Student: The target is Transgelin-3 from Mollusca: MSRAKKAGLGAEIERKMEQRYDKEEEAGVPSAIVSWINGIFEGTKNPTCPGCAMQQIHAYLQDGTNLCRLINKLLETDGKSAISYAKNVKSPFAAMGNIENFSKGCESFGLNKEALFQSNDLTEGKKGPFLNVINCLHSLGFLANSKMVLPAYTGQQTKYMEDD

The starting nanobody, numbered sequentially along its chain, is: EVQLVESGGGLVQPGGSLTLSCAASGSTIRFYVMAWYRQAPGKKRELVAGITVKGTANYMDSVKGRFTISRDNAKNSVYLQMNSLRAEDTAVYYCAARDIRIPPIKLYWGQGTLVTVSS

Predicted starting complex, target first:
Amino acid sequence: MSRAKKAGLGAEIERKMEQRYDKEEEAGVPSAIVSWINGIFEGTKNPTCPGCAMQQIHAYLQDGTNLCRLINKLLETDGKSAISYAKNVKSPFAAMGNIENFSKGCESFGLNKEALFQSNDLTEGKKGPFLNVINCLHSLGFLANSKMVLPAYTGQQTKYMEDD
Amino acid sequence: EVQLVESGGGLVQPGGSLTLSCAASGSTIRFYVMAWYRQAPGKKRELVAGITVKGTANYMDSVKGRFTISRDNAKNSVYLQMNSLRAEDTAVYYCAARDIRIPPIKLYWGQGTLVTVSS
Repeated sequence: MSRAKKAGLGAEIERKMEQRYDKEEEAGVPSAIVSWINGIFEGTKNPTCPGCAMQQIHAYLQDGTNLCRLINKLLETDGKSAISYAKNVKSPFAAMGNIENFSKGCESFGLNKEALFQSNDLTEGKKGPFLNVINCLHSLGFLANSKMVLPAYTGQQTKYMEDD
Repeated sequence: EVQLVESGGGLVQPGGSLTLSCAASGSTIRFYVMAWYRQAPGKKRELVAGITVKGTANYMDSVKGRFTISRDNAKNSVYLQMNSLRAEDTAVYYCAARDIRIPPIKLYWGQGTLVTVSS
């Protein structure tokens, strides 16, 4: 009976994360993230994200290359060494390696470890876990603002998820 | 530690040009990200232009193509060339510095220099 109760709790947690993702999307946080990343890449050869639907952001980020390009631009502004990454991703292991290196770059830039996401939050393409990816990028954008990075990140999350 | 003094503000007609200077003392600026902020009456202070320790410049959208930030580490100075000035560029302009070797809690500020764009 306790195993059935744990399975029911896990499904409810994921459903709440999906509902929270929908609220953040309605508040414009994924759109602000896309605008920010595309602004960082303006005038470069780096690819831009074509839209702000969850599936478009997932497709843009899933192999980790654009995450690594992003953090390397930020590290440069902070005078820190670029992280290495696989530019031509041919396997899931290369994508996971890129996401791990992105996370190391975020720590080098000064992001709190609690703001990081796990590789499977991105690679599985599920809305609930993808909230962790959005929250990480939101936190990174505010940190970049505090470091005089332009363009400024303008996303605003709703506080107190449990209290609405 | 670093002290910043701006100069070069003044009254200018729309379409005109000004060069702002920021002289630093007390520390070399080579380890600092340097920036210009501005504050118009009743508005929040906003980041206008920044330049990294390696000399990479970035701008807010409304000034791209009109303003140029530069640094001269040998003279311990930062400049903002402002061209094609508009009435909405009227503000107090502040030089700011961020030491890349410490957490970004502390920014160093100059006293500001007033730029007025008016007919």

Tutor: Every structure and binding effect here is a computer prediction rather than a measurement.

Student: The first step is P104Q+L107W in the nanobody's CDR3. P104 rests against the target's S146 and K147, and L107 against its M148. What happens?

Tutor: The pair is predicted to be damaging, so the parent sequence stays. No reliable bound structure emerges to show which mutation is responsible.

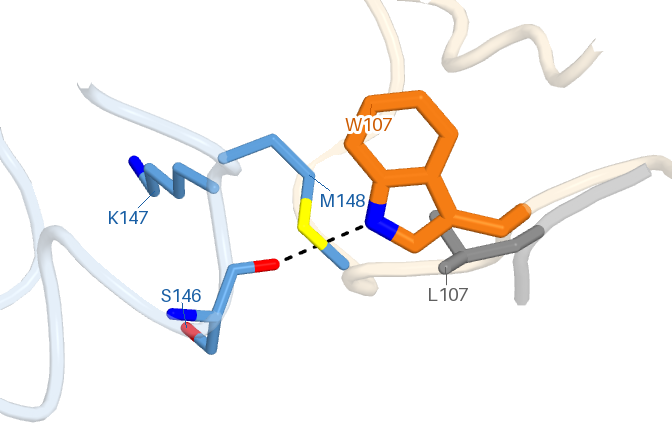
L107W is shown near target S146, K147 and M148, with the old side chain gray, the new one orange and target residues blue. Only one of the repeated predictions is pictured each time, with dashes for its possible hydrogen bonds; the text follows the consensus of the predictions, so the two can differ.

Student: What about V33L+L107I? V33, in CDR1, also touches target M148.

Tutor: This is predicted to be damaging too, and the binding geometry is uncertain. Both positions stay hydrophobic, so side-chain shape may matter around M148.

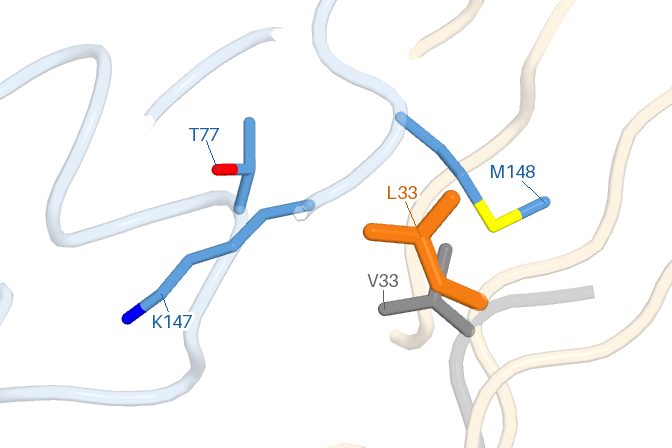
V33L appears with target T77, K147 and M148.

Student: Next is I105V+L107K. I105 has no consistent partner, while L107 lies against target M148.

Tutor: The pair is predicted to be advantageous and enters the parent sequence. V105 still lacks a steady contact, but K107 touches target M148 and S146 and hydrogen-bonds to the S146 backbone. Lysine's long carbon chain can pack like leucine while its amine adds a polar anchor. That may explain the gain, though neither mutation is tested alone.

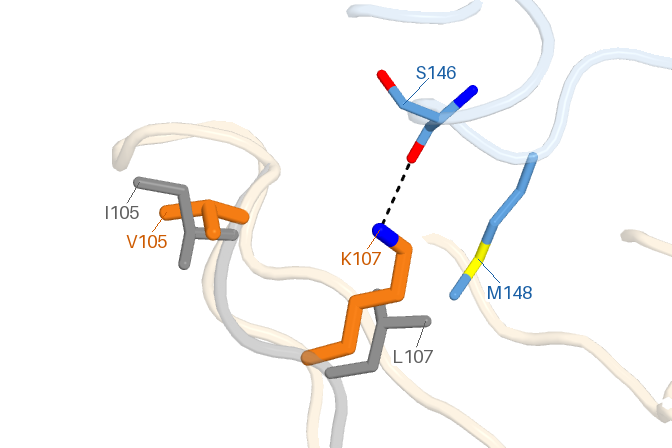
I105V+L107K appears with target S146 and M148.

Student: And I100P+P104Y, both in CDR3? I100 contacts target D78, and P104 now contacts target K147.

Tutor: That is predicted to be strongly advantageous, and both carry forward. P100 keeps the D78 contact, Y104 has no stable partner, and nanobody V105 now settles against target S146 and K147. Proline restricts the backbone, so relocating it may reshape the loop for a closer fit, but the credit belongs to the pair.

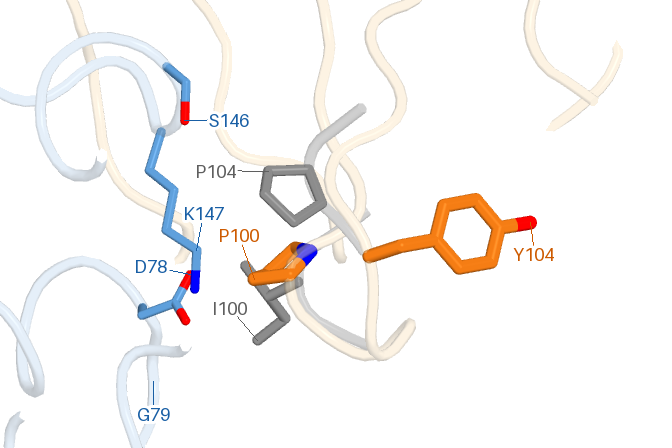
I100P+P104Y is shown with target D78, G79, S146 and K147.

Student: Then V33W+R98D? V33 touches target M148. R98, in CDR3, forms a salt bridge with target D78, hydrogen-bonds to the K147 backbone and lies against K147 and M148, despite sharing K147's positive charge.

Tutor: These are predicted to be severely damaging. No dependable complex results, but aspartate would plausibly repel D78, and tryptophan may be too bulky.

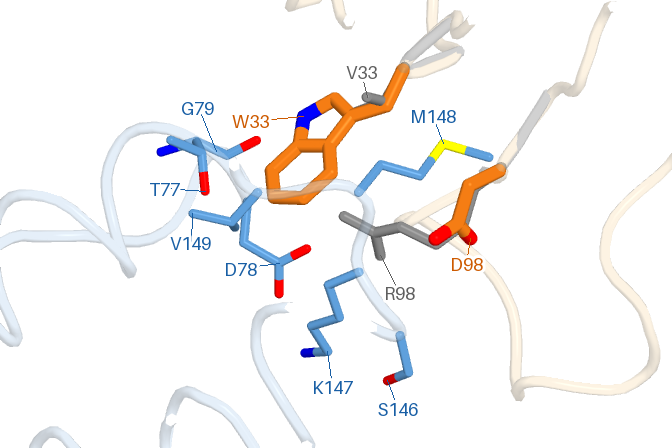
V33W+R98D is overlaid on the parent's pose, near target D78, K147 and M148.

Student: How about N58F+K107Q? N58, in CDR2, touches target L150, and K107 engages the target's S146 backbone and M148.

Tutor: The combination is predicted to be very damaging, with no clear placement of the nanobody. Glutamine is shorter than lysine and uncharged, so it may anchor less well, though the added ring could also be responsible.

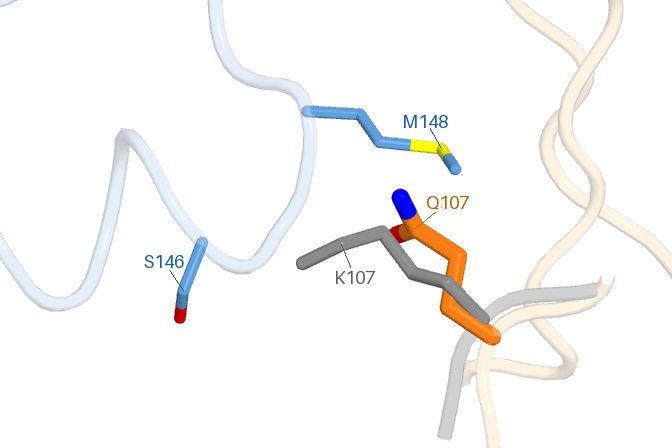
K107Q is superimposed on the parent's pose beside target S146 and M148.

Student: R98G+P100Y changes two residues facing target D78, one salt-bridged to it and one resting on it. How does that fare?

Tutor: It is predicted to be highly damaging. The new contacts are unresolved, but glycine cannot form a salt bridge, and both mutations could loosen the loop.

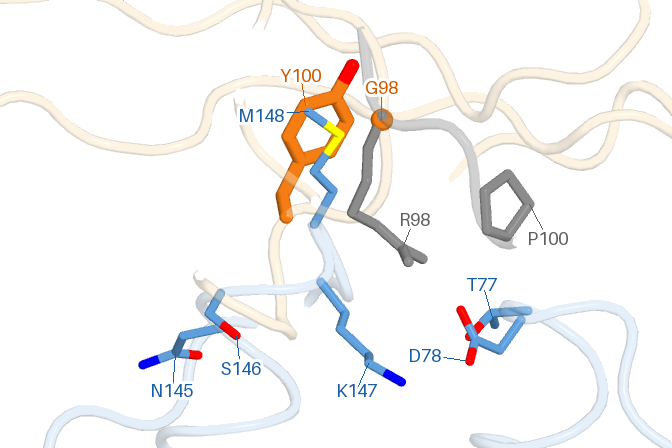
R98G+P100Y is overlaid on the parent's pose, near target D78, K147 and M148.

Student: What of A96S+K107S? A96 only grazes target M148, while K107 lies against it and bonds to the target's S146 backbone.

Tutor: This step is also predicted to be severely damaging, and it gives no trustworthy structure. Serine is probably too short to do both of lysine's jobs, although A96S may contribute.

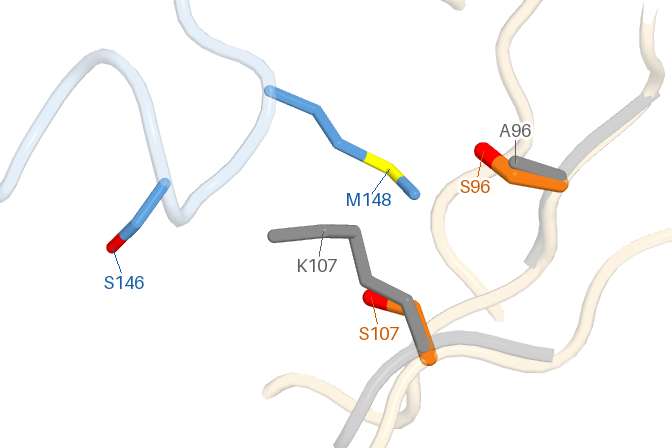
A96S+K107S is placed on the parent's pose with target S146 and M148.

Student: And P100K+K107M, replacing the proline on target D78 and the lysine on target S146 and M148?

Tutor: Together they are predicted to be strongly damaging, leaving the arrangement uncertain. Methionine resembles lysine's carbon chain but cannot donate its hydrogen bond. Losing proline's rigidity might also outweigh any attraction between the new lysine and D78.

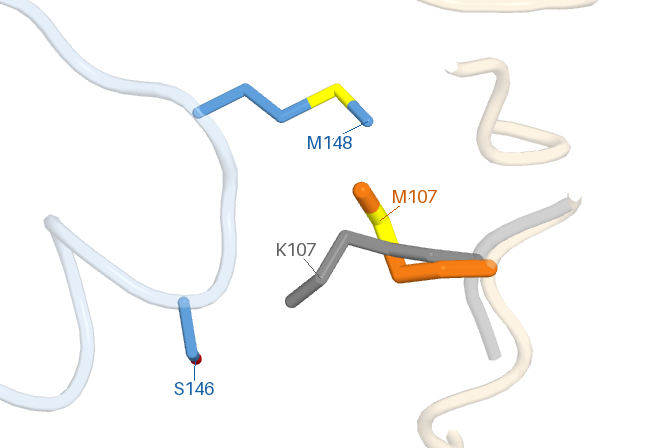
K107M is laid over the parent's pose beside target S146 and M148.

Student: Next comes A97D+R98K. A97 just brushes target M148, and R98 pairs with target D78.

Tutor: They are predicted to be very damaging, again without a convincing complex. Lysine keeps the charge but lacks arginine's reach and flat hydrogen-bonding group. Alternatively, aspartate could disturb the base of CDR3.

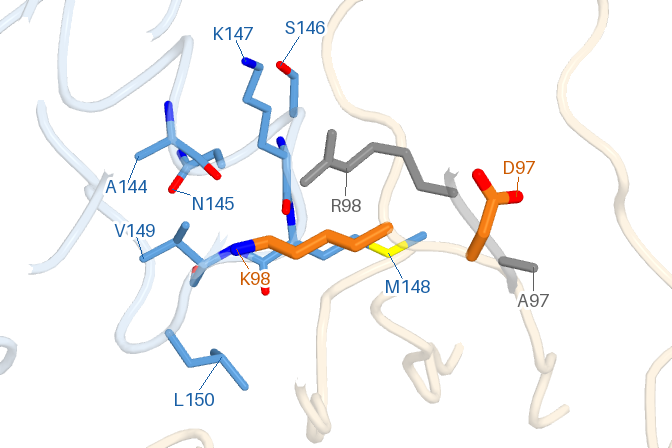
A97D+R98K is overlaid on the parent's pose alongside target A144 through L150.

Student: What does V33I do on its own, where valine meets target M148?

Tutor: It is predicted to be advantageous and joins the parent sequence. I33 still touches M148, while nanobody Y37 loses its contact with that methionine and R98 loses its hydrogen bond to target K147. The contacts alone don't explain the gain. Perhaps the extra carbon fills space while preserving valine's branching next to the backbone.

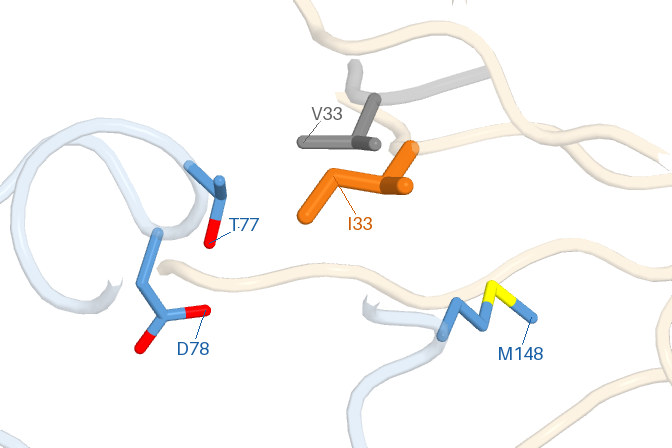
V33I is shown with target T77, D78 and M148.

Student: Then I33L+Y59F? I33 sits against target M148, and Y59, in CDR2, skims target L150.

Tutor: That pair is predicted to be severely damaging. F59 still skims L150, but L33 makes only glancing contact with target T77, D78, K147 and M148. Leucine branches farther out and may fit less snugly. This agrees with the earlier V33L step, though neither isolates leucine.

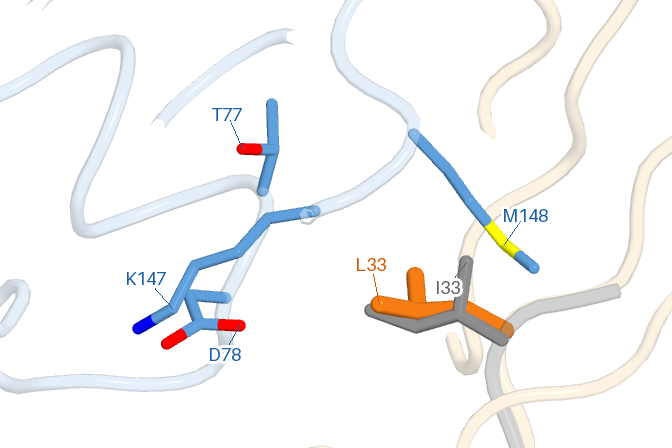
I33L appears with target T77, D78, K147 and M148.

Student: How about I33T+K54R? I33 has its contact with target M148, while K54, in CDR2, has no regular partner.

Tutor: These mutations are predicted to be highly damaging. T33 still meets M148 and R54 gains no steady partner, so the contacts offer little explanation. Threonine branches like valine, but its hydroxyl may suit a nonpolar neighbor poorly.

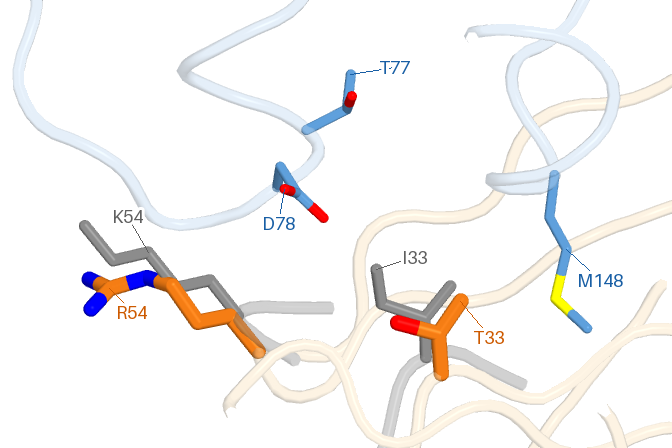
I33T+K54R is shown with target T77, D78 and M148.

Student: And G50D+A97V? G50, in CDR2, lightly touches target L150, as A97 does target M148.

Tutor: The step is predicted to be strongly damaging. The nanobody sits differently: D50 hydrogen-bonds to target S91 and the F93 backbone and rests on F93, which V97 grazes. Aspartate may not fit beside L150, and new hydrogen bonds elsewhere need not compensate.

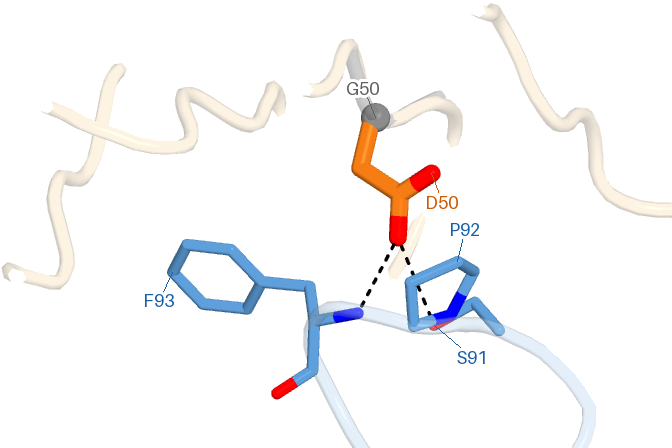
G50D appears with target S91, P92 and F93, with the old nanobody laid onto the new pose.

Student: What about P100L+V105I? P100 touches target D78 and now makes a backbone hydrogen bond to target K80. V105 lies against target S146 and K147.

Tutor: This is predicted to be very damaging, and no reliable binding mode emerges. Leucine may relax a loop shape that proline supports, or isoleucine may crowd its neighbors.

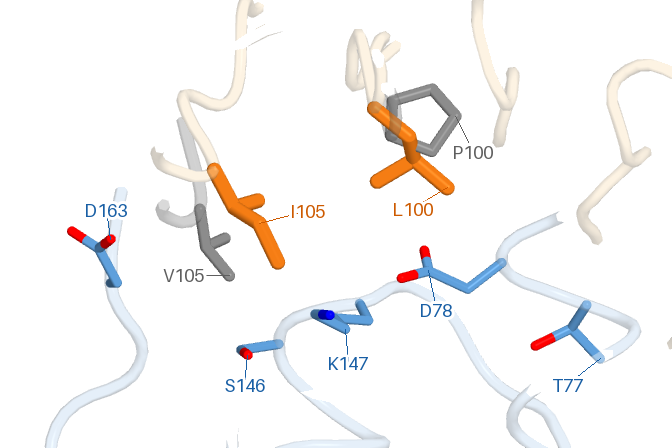
P100L+V105I is overlaid on the parent's pose, near target D78, S146 and K147.

Student: Which design is best overall?

Tutor: The one carrying V33I+I100P+P104Y+I105V+L107K. That set is predicted to be strongly advantageous over the start, with a confidently modelled interface. Its sequence is: EVQLVESGGGLVQPGGSLTLSCAASGSTIRFYIMAWYRQAPGKKRELVAGITVKGTANYMDSVKGRFTISRDNAKNSVYLQMNSLRAEDTAVYYCAARDPRIPYVKKYWGQGTLVTVSS

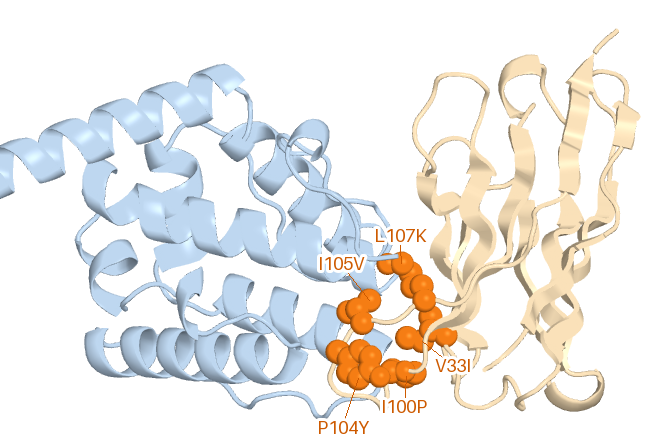
The whole final complex shows the target in pale blue and the nanobody in pale orange, with side chains that differ from the start as orange spheres.

Student: So what does this target want from a binder?

Tutor: The predictions favor nonpolar packing around target M148, supplied by nanobody I33, A35, L47 and the long side chains of R98 and K107. Isoleucine fares best of the residues tried at 33, and V33I is the only mutation tested alone.

Around that center, they favor arginine at 98 for a salt bridge with target D78, lysine at 107 for a hydrogen bond to the target's S146 backbone, proline at 100 against D78, and valine at 105 against S146 and K147. Nanobody T52 and N58 touch target T77 and L150 respectively, and nanobody K64 pairs with target E42 despite the binder's nearby D61.

They disfavor replacing R98, P100 or K107, putting leucine, tryptophan or threonine at 33, and introducing aspartate at 50 or 97. Each of those cautions comes from paired mutations, so individual blame remains uncertain.